Engineer: Which surface of the target does this nanobody cover? The target is an ABM domain-containing protein from Eubacteriales, possibly just one domain of it.

Target sequence: MHEITLIVKYFIKDDMLNEFLAVLKNNGFPEVVQSENGCIEYNYFVPAFGKENVVVLIEKWESEKLQKEHLNTPHMQKMKTFKDSFVEKTTVEIF

Starting nanobody: QWQLVESGGGLVQAGGSLRLSCTASGFISNIILEAWYRQTAGNEREWVAFIDKGYDTAYAKSVKGRFTISRDNAKNTVYLQMNSLKPEDTAVYYCATFRELTRRKVKKHWGQGTPVTVSS

The two are predicted to dock like this:
Amino acid sequence: MHEITLIVKYFIKDDMLNEFLAVLKNNGFPEVVQSENGCIEYNYFVPAFGKENVVVLIEKWESEKLQKEHLNTPHMQKMKTFKDSFVEKTTVEIF
Amino acid sequence: QWQLVESGGGLVQAGGSLRLSCTASGFISNIILEAWYRQTAGNEREWVAFIDKGYDTAYAKSVKGRFTISRDNAKNTVYLQMNSLKPEDTAVYYCATFRELTRRKVKKHWGQGTPVTVSS
């Protein structure tokens, strides 16, 4: 089994950053994910400098299988439904 | 053009309840979120609650469990039911409607505000 690392970038709609962070917190992110089986790291970062409306999520999982199981959790299914109101596009890099 | 009109504010004793209403005059298309914010003197507006187009809700930690946001589409009205009010809830409450202009651009529309005072 190989650990995997994902760098996820959420490109936030104009002036929606605070609203996106608020809805994430209200739904228990990141803590609800950090408690999942196989989660090594799950943390959100915003740029300290610059004006980009981007939230960076860094994830590390014990395996690709466990990361796939994470995507099927009820909280991830709910996050998928509300994300589109706040996020223009999402990019994912897997290492 | 349409307007958002808040009502239901006023003076209430701590522990009491108020129900705020926000009614839109006319048809509004492409709404992605409706919200309540509040503002105290000398501070920026702070978020209180959201309701999205799918009726999912979110609340600021300070009001969760006490406040409930809801929507009546037939009346073009969003409500904020405020229970167990505290002096710290004293503020001008604003409703806001978030309309998607493009996939990236969102227009926020604000009501005029309705004052709420909670006495101890």

Analyst: It covers two helical stretches, a neighbouring loop and a little of a strand, where hydrophobic side chains lie among polar and charged ones. The structures are computed rather than measured, so every effect on binding is a prediction too. Numbering runs sequentially along each chain, without an antibody scheme. Each trial is compared with the template, the best design so far, beginning with the starting nanobody.

Engineer: Take the nanobody mutations D56→R and E100→R together. D56 in CDR2 only grazes target T81, while E100 in CDR3 forms a salt bridge with target K13.

Analyst: Predicted affinity falls sharply, and no reliable pose emerges. Placing a positive charge beside K13 is a plausible cause, though this pair alone cannot separate the two mutations.

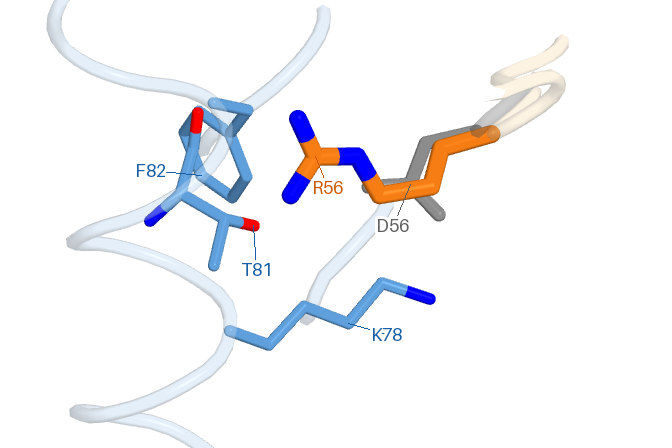
D56→R with the variant laid onto the template's pose, showing the old side chain in gray, the new in orange, and target K78, T81 and F82 in blue. In every panel, a dashed line is a polar contact in that particular model; the text follows the consensus of the predictions, so the two can differ.

Engineer: What about E100→D, which keeps the charge that pairs with target K13?

Analyst: The predicted effect is negative, and the new contacts are uncertain. Aspartate is one methylene shorter, so the salt bridge may depend on reach as well as charge.

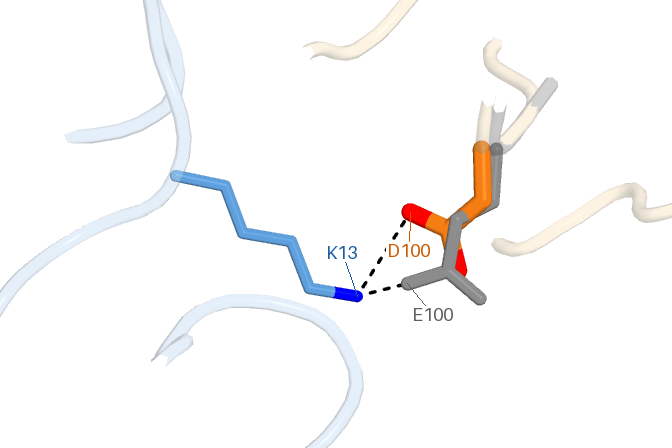
E100→D beside target K13.

Engineer: F50 in CDR2 rests against target E19. What does F50→R do?

Analyst: That variant is predicted to bind far more weakly, with no dependable pose. Arginine could in principle pair with E19, but target V23, F82 and F86 are also nearby, and such surroundings probably suit an aromatic ring better than a charge.

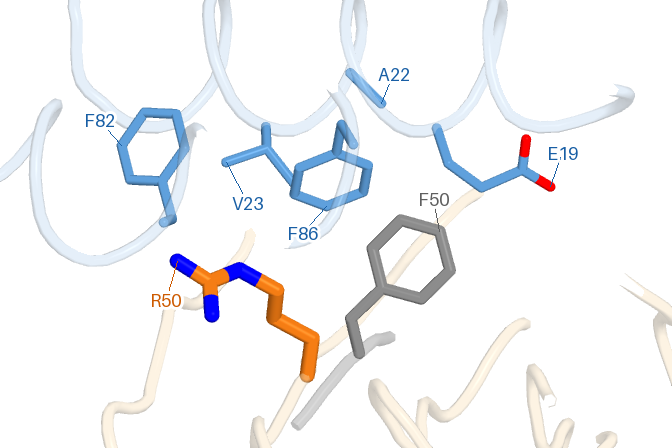
F50→R among target E19, A22, V23, F82 and F86.

Engineer: Consider Y59→H with F98→Y. Y59 in CDR2 brushes target N26, and F98 in CDR3 lies against target M16 and E19.

Analyst: Predicted affinity falls. The variant cannot be placed with confidence. An added hydroxyl near M16 might be costly to bury, but either mutation could be responsible.

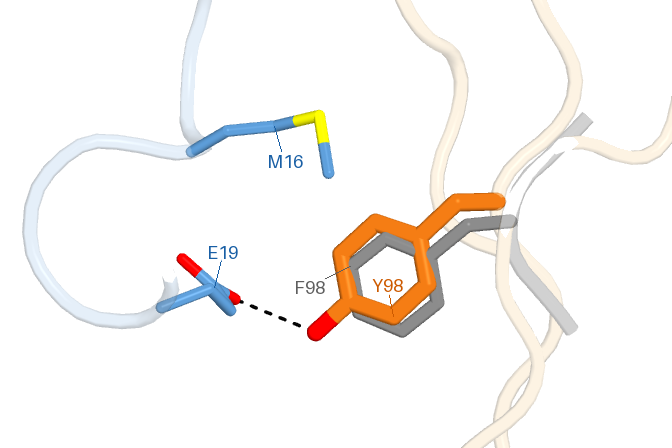
F98→Y beside target M16 and E19.

Engineer: How about T57→S with R104→Y? T57 in CDR2 has no lasting target contact. R104 in CDR3 touches target D14 and E88, holding D14 through both a salt bridge and a hydrogen bond between backbones.

Analyst: The pair is predicted to bind more weakly, and its pose is unresolved. Tyrosine cannot supply a positive charge between those two acids, which may matter, although T57→S could contribute.

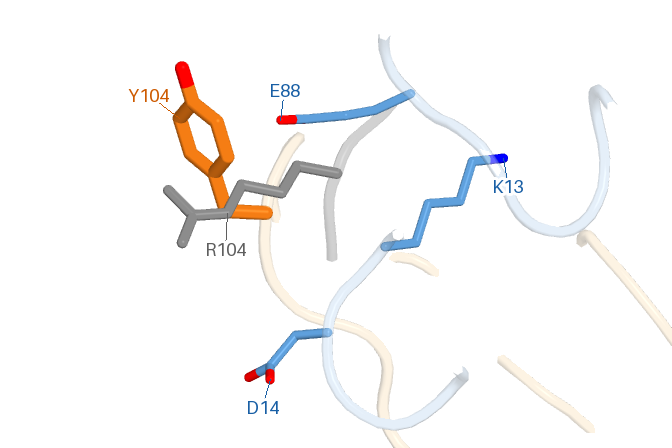
R104→Y near target K13, D14 and E88.

Engineer: Another trial pairs D56→G with K108→A. D56 has its slight contact with target T81. K108 in CDR3 leans on target D15, hydrogen-bonds to its backbone and forms a salt bridge with target E19.

Analyst: The predicted effect is negative, with no trustworthy pose. Alanine cannot make the lysine's polar contacts, and glycine may loosen CDR2, but this does not establish that the lysine is needed.

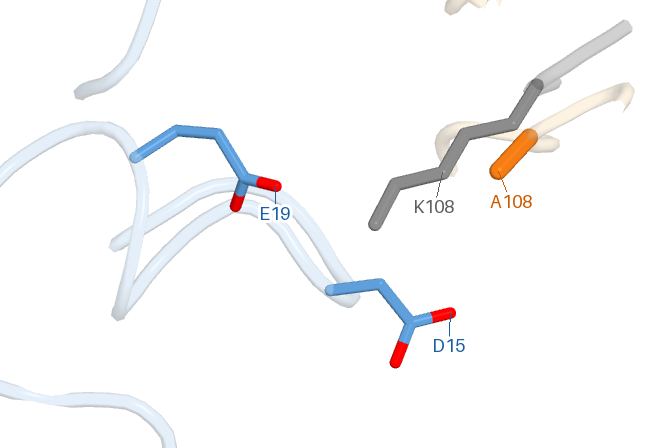
K108→A beside target D15 and E19.

Engineer: L33 in CDR1 sits against target F86. What happens with L33→Q?

Analyst: Computed affinity falls. The new contacts are unclear, but a polar amide is probably a poorer partner for that phenyl ring than leucine's hydrocarbon.

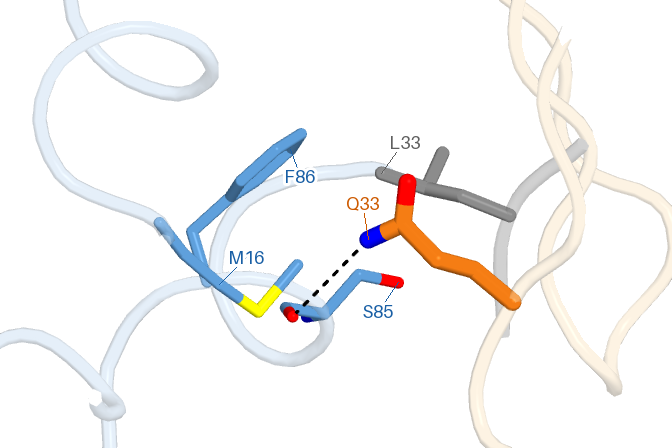
L33→Q near target M16, S85 and F86.

Engineer: And Y59→M with K108→N? These replace the tyrosine that skims target N26 and the lysine that engages target D15 and E19.

Analyst: The predicted effect is strongly negative. There is no reliable pose to explain the size of the loss, and neither mutation can be singled out.

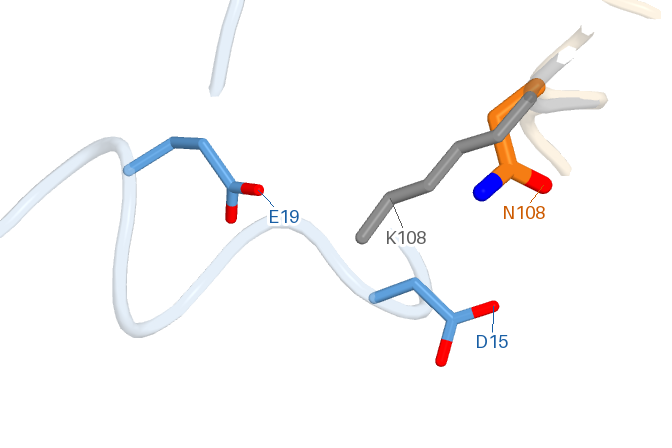
K108→N beside target D15 and E19.

Engineer: What if the leucine against target F86 changes by L33→K?

Analyst: The nanobody is then predicted to bind much more weakly, and its placement is uncertain. Lysine fares worse than glutamine, which fits a hydrophobic contact where taking water away from a charge costs more than taking it from a neutral amide.

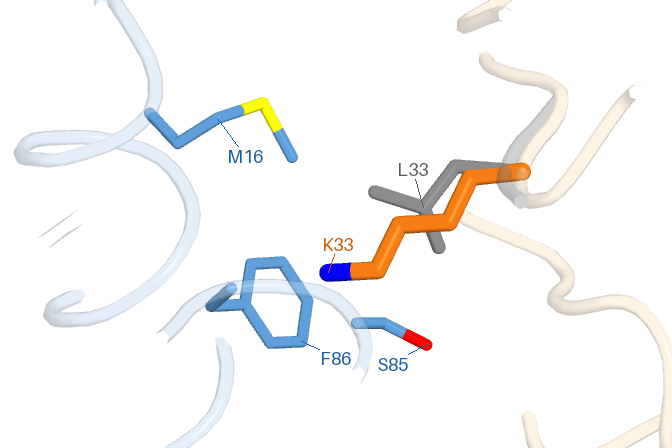
L33→K with the variant laid onto the template's pose, near target M16, S85 and F86.

Engineer: How does E100→R fare alone, replacing the salt-bridge partner of target K13?

Analyst: Predicted affinity falls steeply, again without a settled pose. This mutation therefore causes a large loss even without D56→R. Glutamate ranks above aspartate and aspartate above arginine, as expected if K13 favors an acid that can reach it.

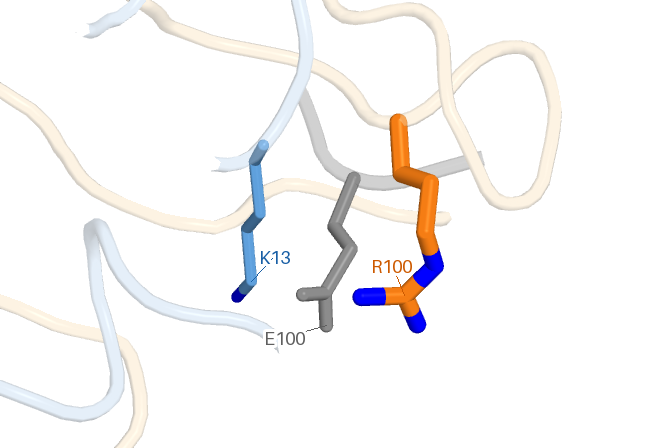
E100→R beside target K13.

Engineer: Take R104→H alone, at the arginine that contacts target D14 and E88.

Analyst: It is predicted to bind more weakly. Its contacts cannot be assigned, but histidine is shorter and mostly neutral, so it probably gives up the salt bridge with D14.

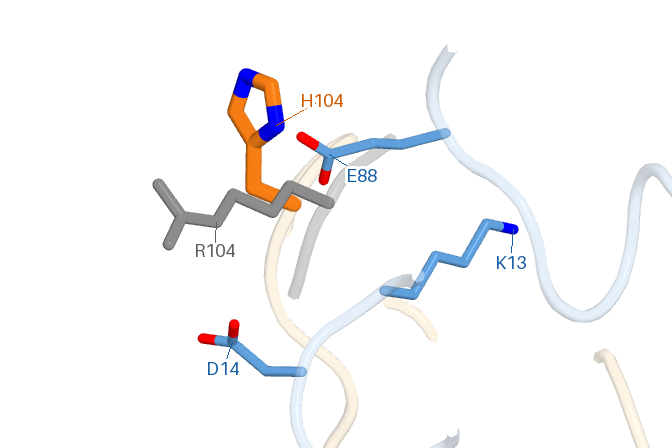
R104→H near target K13, D14 and E88.

Engineer: Now A58→Y comes with R104→Y. A58 in CDR2 touches target V23, and R104 has those same contacts with target D14 and E88.

Analyst: Modelled affinity falls, and no clear pose emerges. Every variant lacking R104 ranks lower, consistent with a role for its charge. The separate effect of the bulkier residue at 58 is unknown. The starting nanobody is still the template.

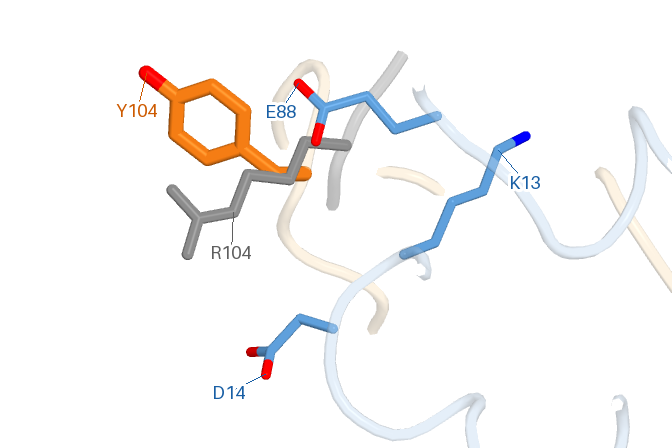
R104→Y with target K13, D14 and E88.

Engineer: D52 in CDR2 makes only glancing contact with target F82 and S85. What does D52→Y do?

Analyst: Predicted affinity rises, and this variant becomes the template. Y52 nestles against target V23 and F82 and hydrogen-bonds to target N27. Elsewhere, nanobody I32 now touches target S85, and the backbones of nanobody T57 and R103 gain hydrogen bonds to target N26 and K13, respectively. The ring probably covers hydrophobic surface that a short, charged aspartate suits poorly.

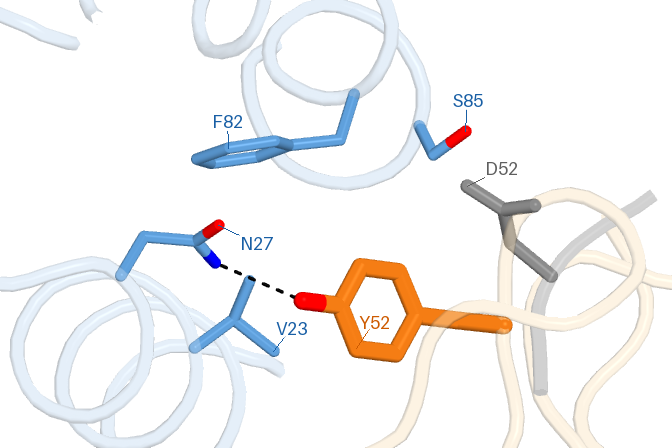
D52→Y among target V23, N27, F82 and S85.

Engineer: On that template, CDR2 residues K53 and A58 touch target T81 and N26, respectively. What about K53→L with A58→D?

Analyst: The predicted effect is positive, so both mutations join D52→Y in the template. L53 has no persistent contact, while D58 touches target V23, hydrogen-bonds to target N27 and forms a salt bridge with target K78.

The neighbours shift too. Nanobody W47 gains contact with target V23, F50 with target F86, and Y52 with target S85. Y52 lets go of V23 and N27, and T57 loses its bond to N26. Pairing an acid with K78 is a plausible source of the gain, but the trial isolates neither mutation.

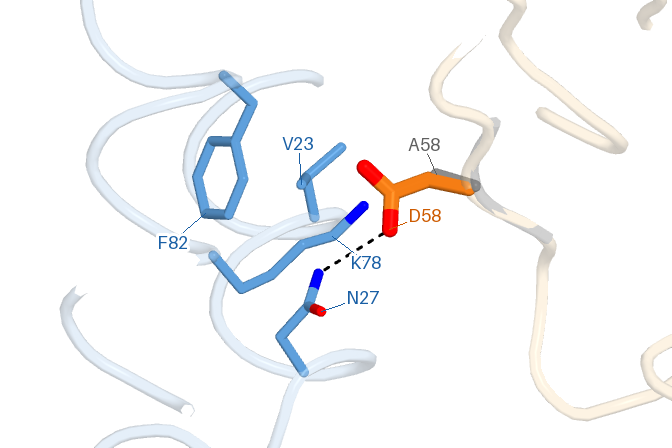
A58→D with the previous binder laid onto the new pose, near target V23, N27, K78 and F82.

Engineer: Consider Y59→L with K108→S. In this template, the backbone of Y59 hydrogen-bonds to target N26. K108 touches target D15, bonds to its backbone, and forms salt bridges with both D15 and target E19.

Analyst: The variant is predicted to bind more tightly, and both mutations carry forward. L59 keeps the backbone bond to N26, while S108 makes no steady contact. Nanobody I32 gains contact with target K13, and the backbones of I32 and L53 bond to target S85. Nanobody W47 and D58 lose contact with target V23, as does Y52 with target S85.

The contacts at the mutated positions do not explain the gain, though a small shift in how the nanobody sits might. K108 is evidently dispensable in this setting. The earlier losses involving these positions come with different substitutions and a different template.

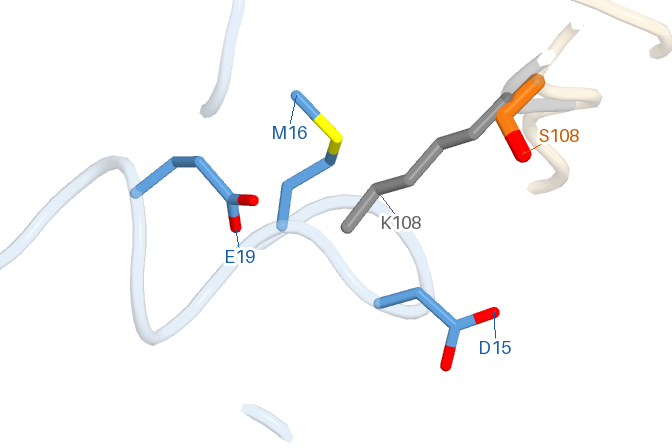
K108→S near target D15, M16 and E19.

Engineer: What about D58→K with E100→T? D58 bonds to target N27 and pairs with target K78, while E100 pairs with target K13.

Analyst: Predicted affinity falls a long way, so the template stays as it is. No convincing pose emerges. Both mutations remove an acid facing a target lysine, and K58 may add repulsion, but their shares of the loss are unknown.

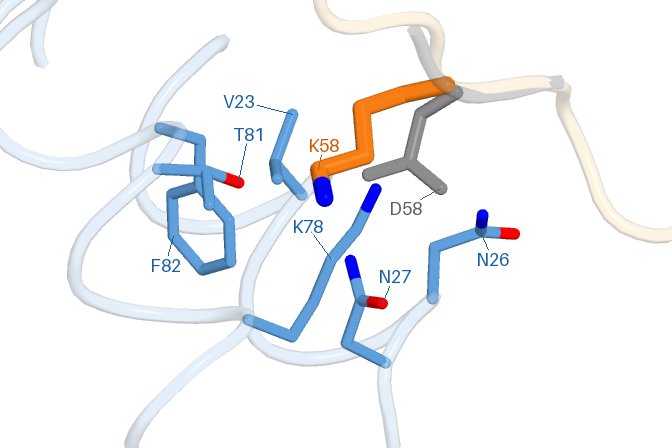
D58→K with the variant laid onto the template's pose, among target V23, N26, N27, K78, T81 and F82.

Engineer: Which design ranks highest overall?

Analyst: The one carrying D52→Y, K53→L, A58→D, Y59→L and K108→S. It is predicted to bind far more tightly than the starting nanobody, and its interface is modelled with confidence.

Its sequence is: QWQLVESGGGLVQAGGSLRLSCTASGFISNIILEAWYRQTAGNEREWVAFIYLGYDTDLAKSVKGRFTISRDNAKNTVYLQMNSLKPEDTAVYYCATFRELTRRKVKSHWGQGTPVTVSS

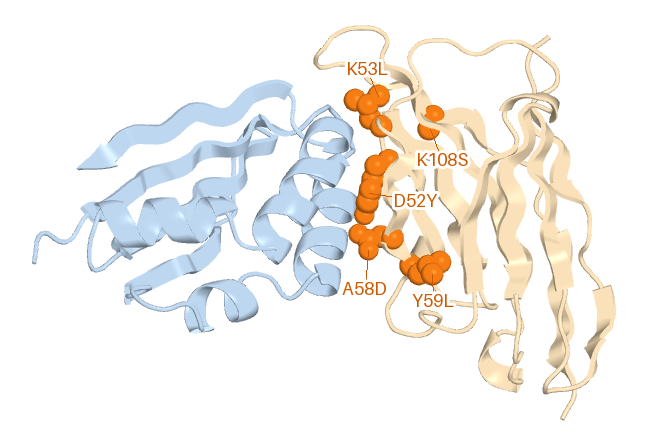
The whole final complex, with the target in pale blue, the binder in pale orange and the side chains that differ from the start as orange spheres.

Engineer: What does this target want from a binder?

Analyst: The predictions favor a hydrophobic centre with matched charges around it. In the top design, nanobody L33, F50 and Y52 all meet target F86, with F50 also covering target E19 and V23, and Y52 target F82. Single mutations support a nonpolar side chain at 33 and aromatic rings at 50 and 52. Nanobody F98 and V106 cover target M16, and framework Y37 hydrogen-bonds to target E19, though none of these three is tested alone.

Around that centre, the predictions favor glutamate at 100 for target K13 and arginine at 104 for target D14 and E88. Nanobody D56 and D58 both pair with target K78, but the support for those acids comes only from combined mutations. Position 59 holds target N26 through its backbone, and position 108 can do without a contact in this design.

The changes to avoid, by these predictions, are a polar or charged residue at 33, a positive charge at 50, a shorter acid or a reversed charge at 100, and the loss of arginine at 104.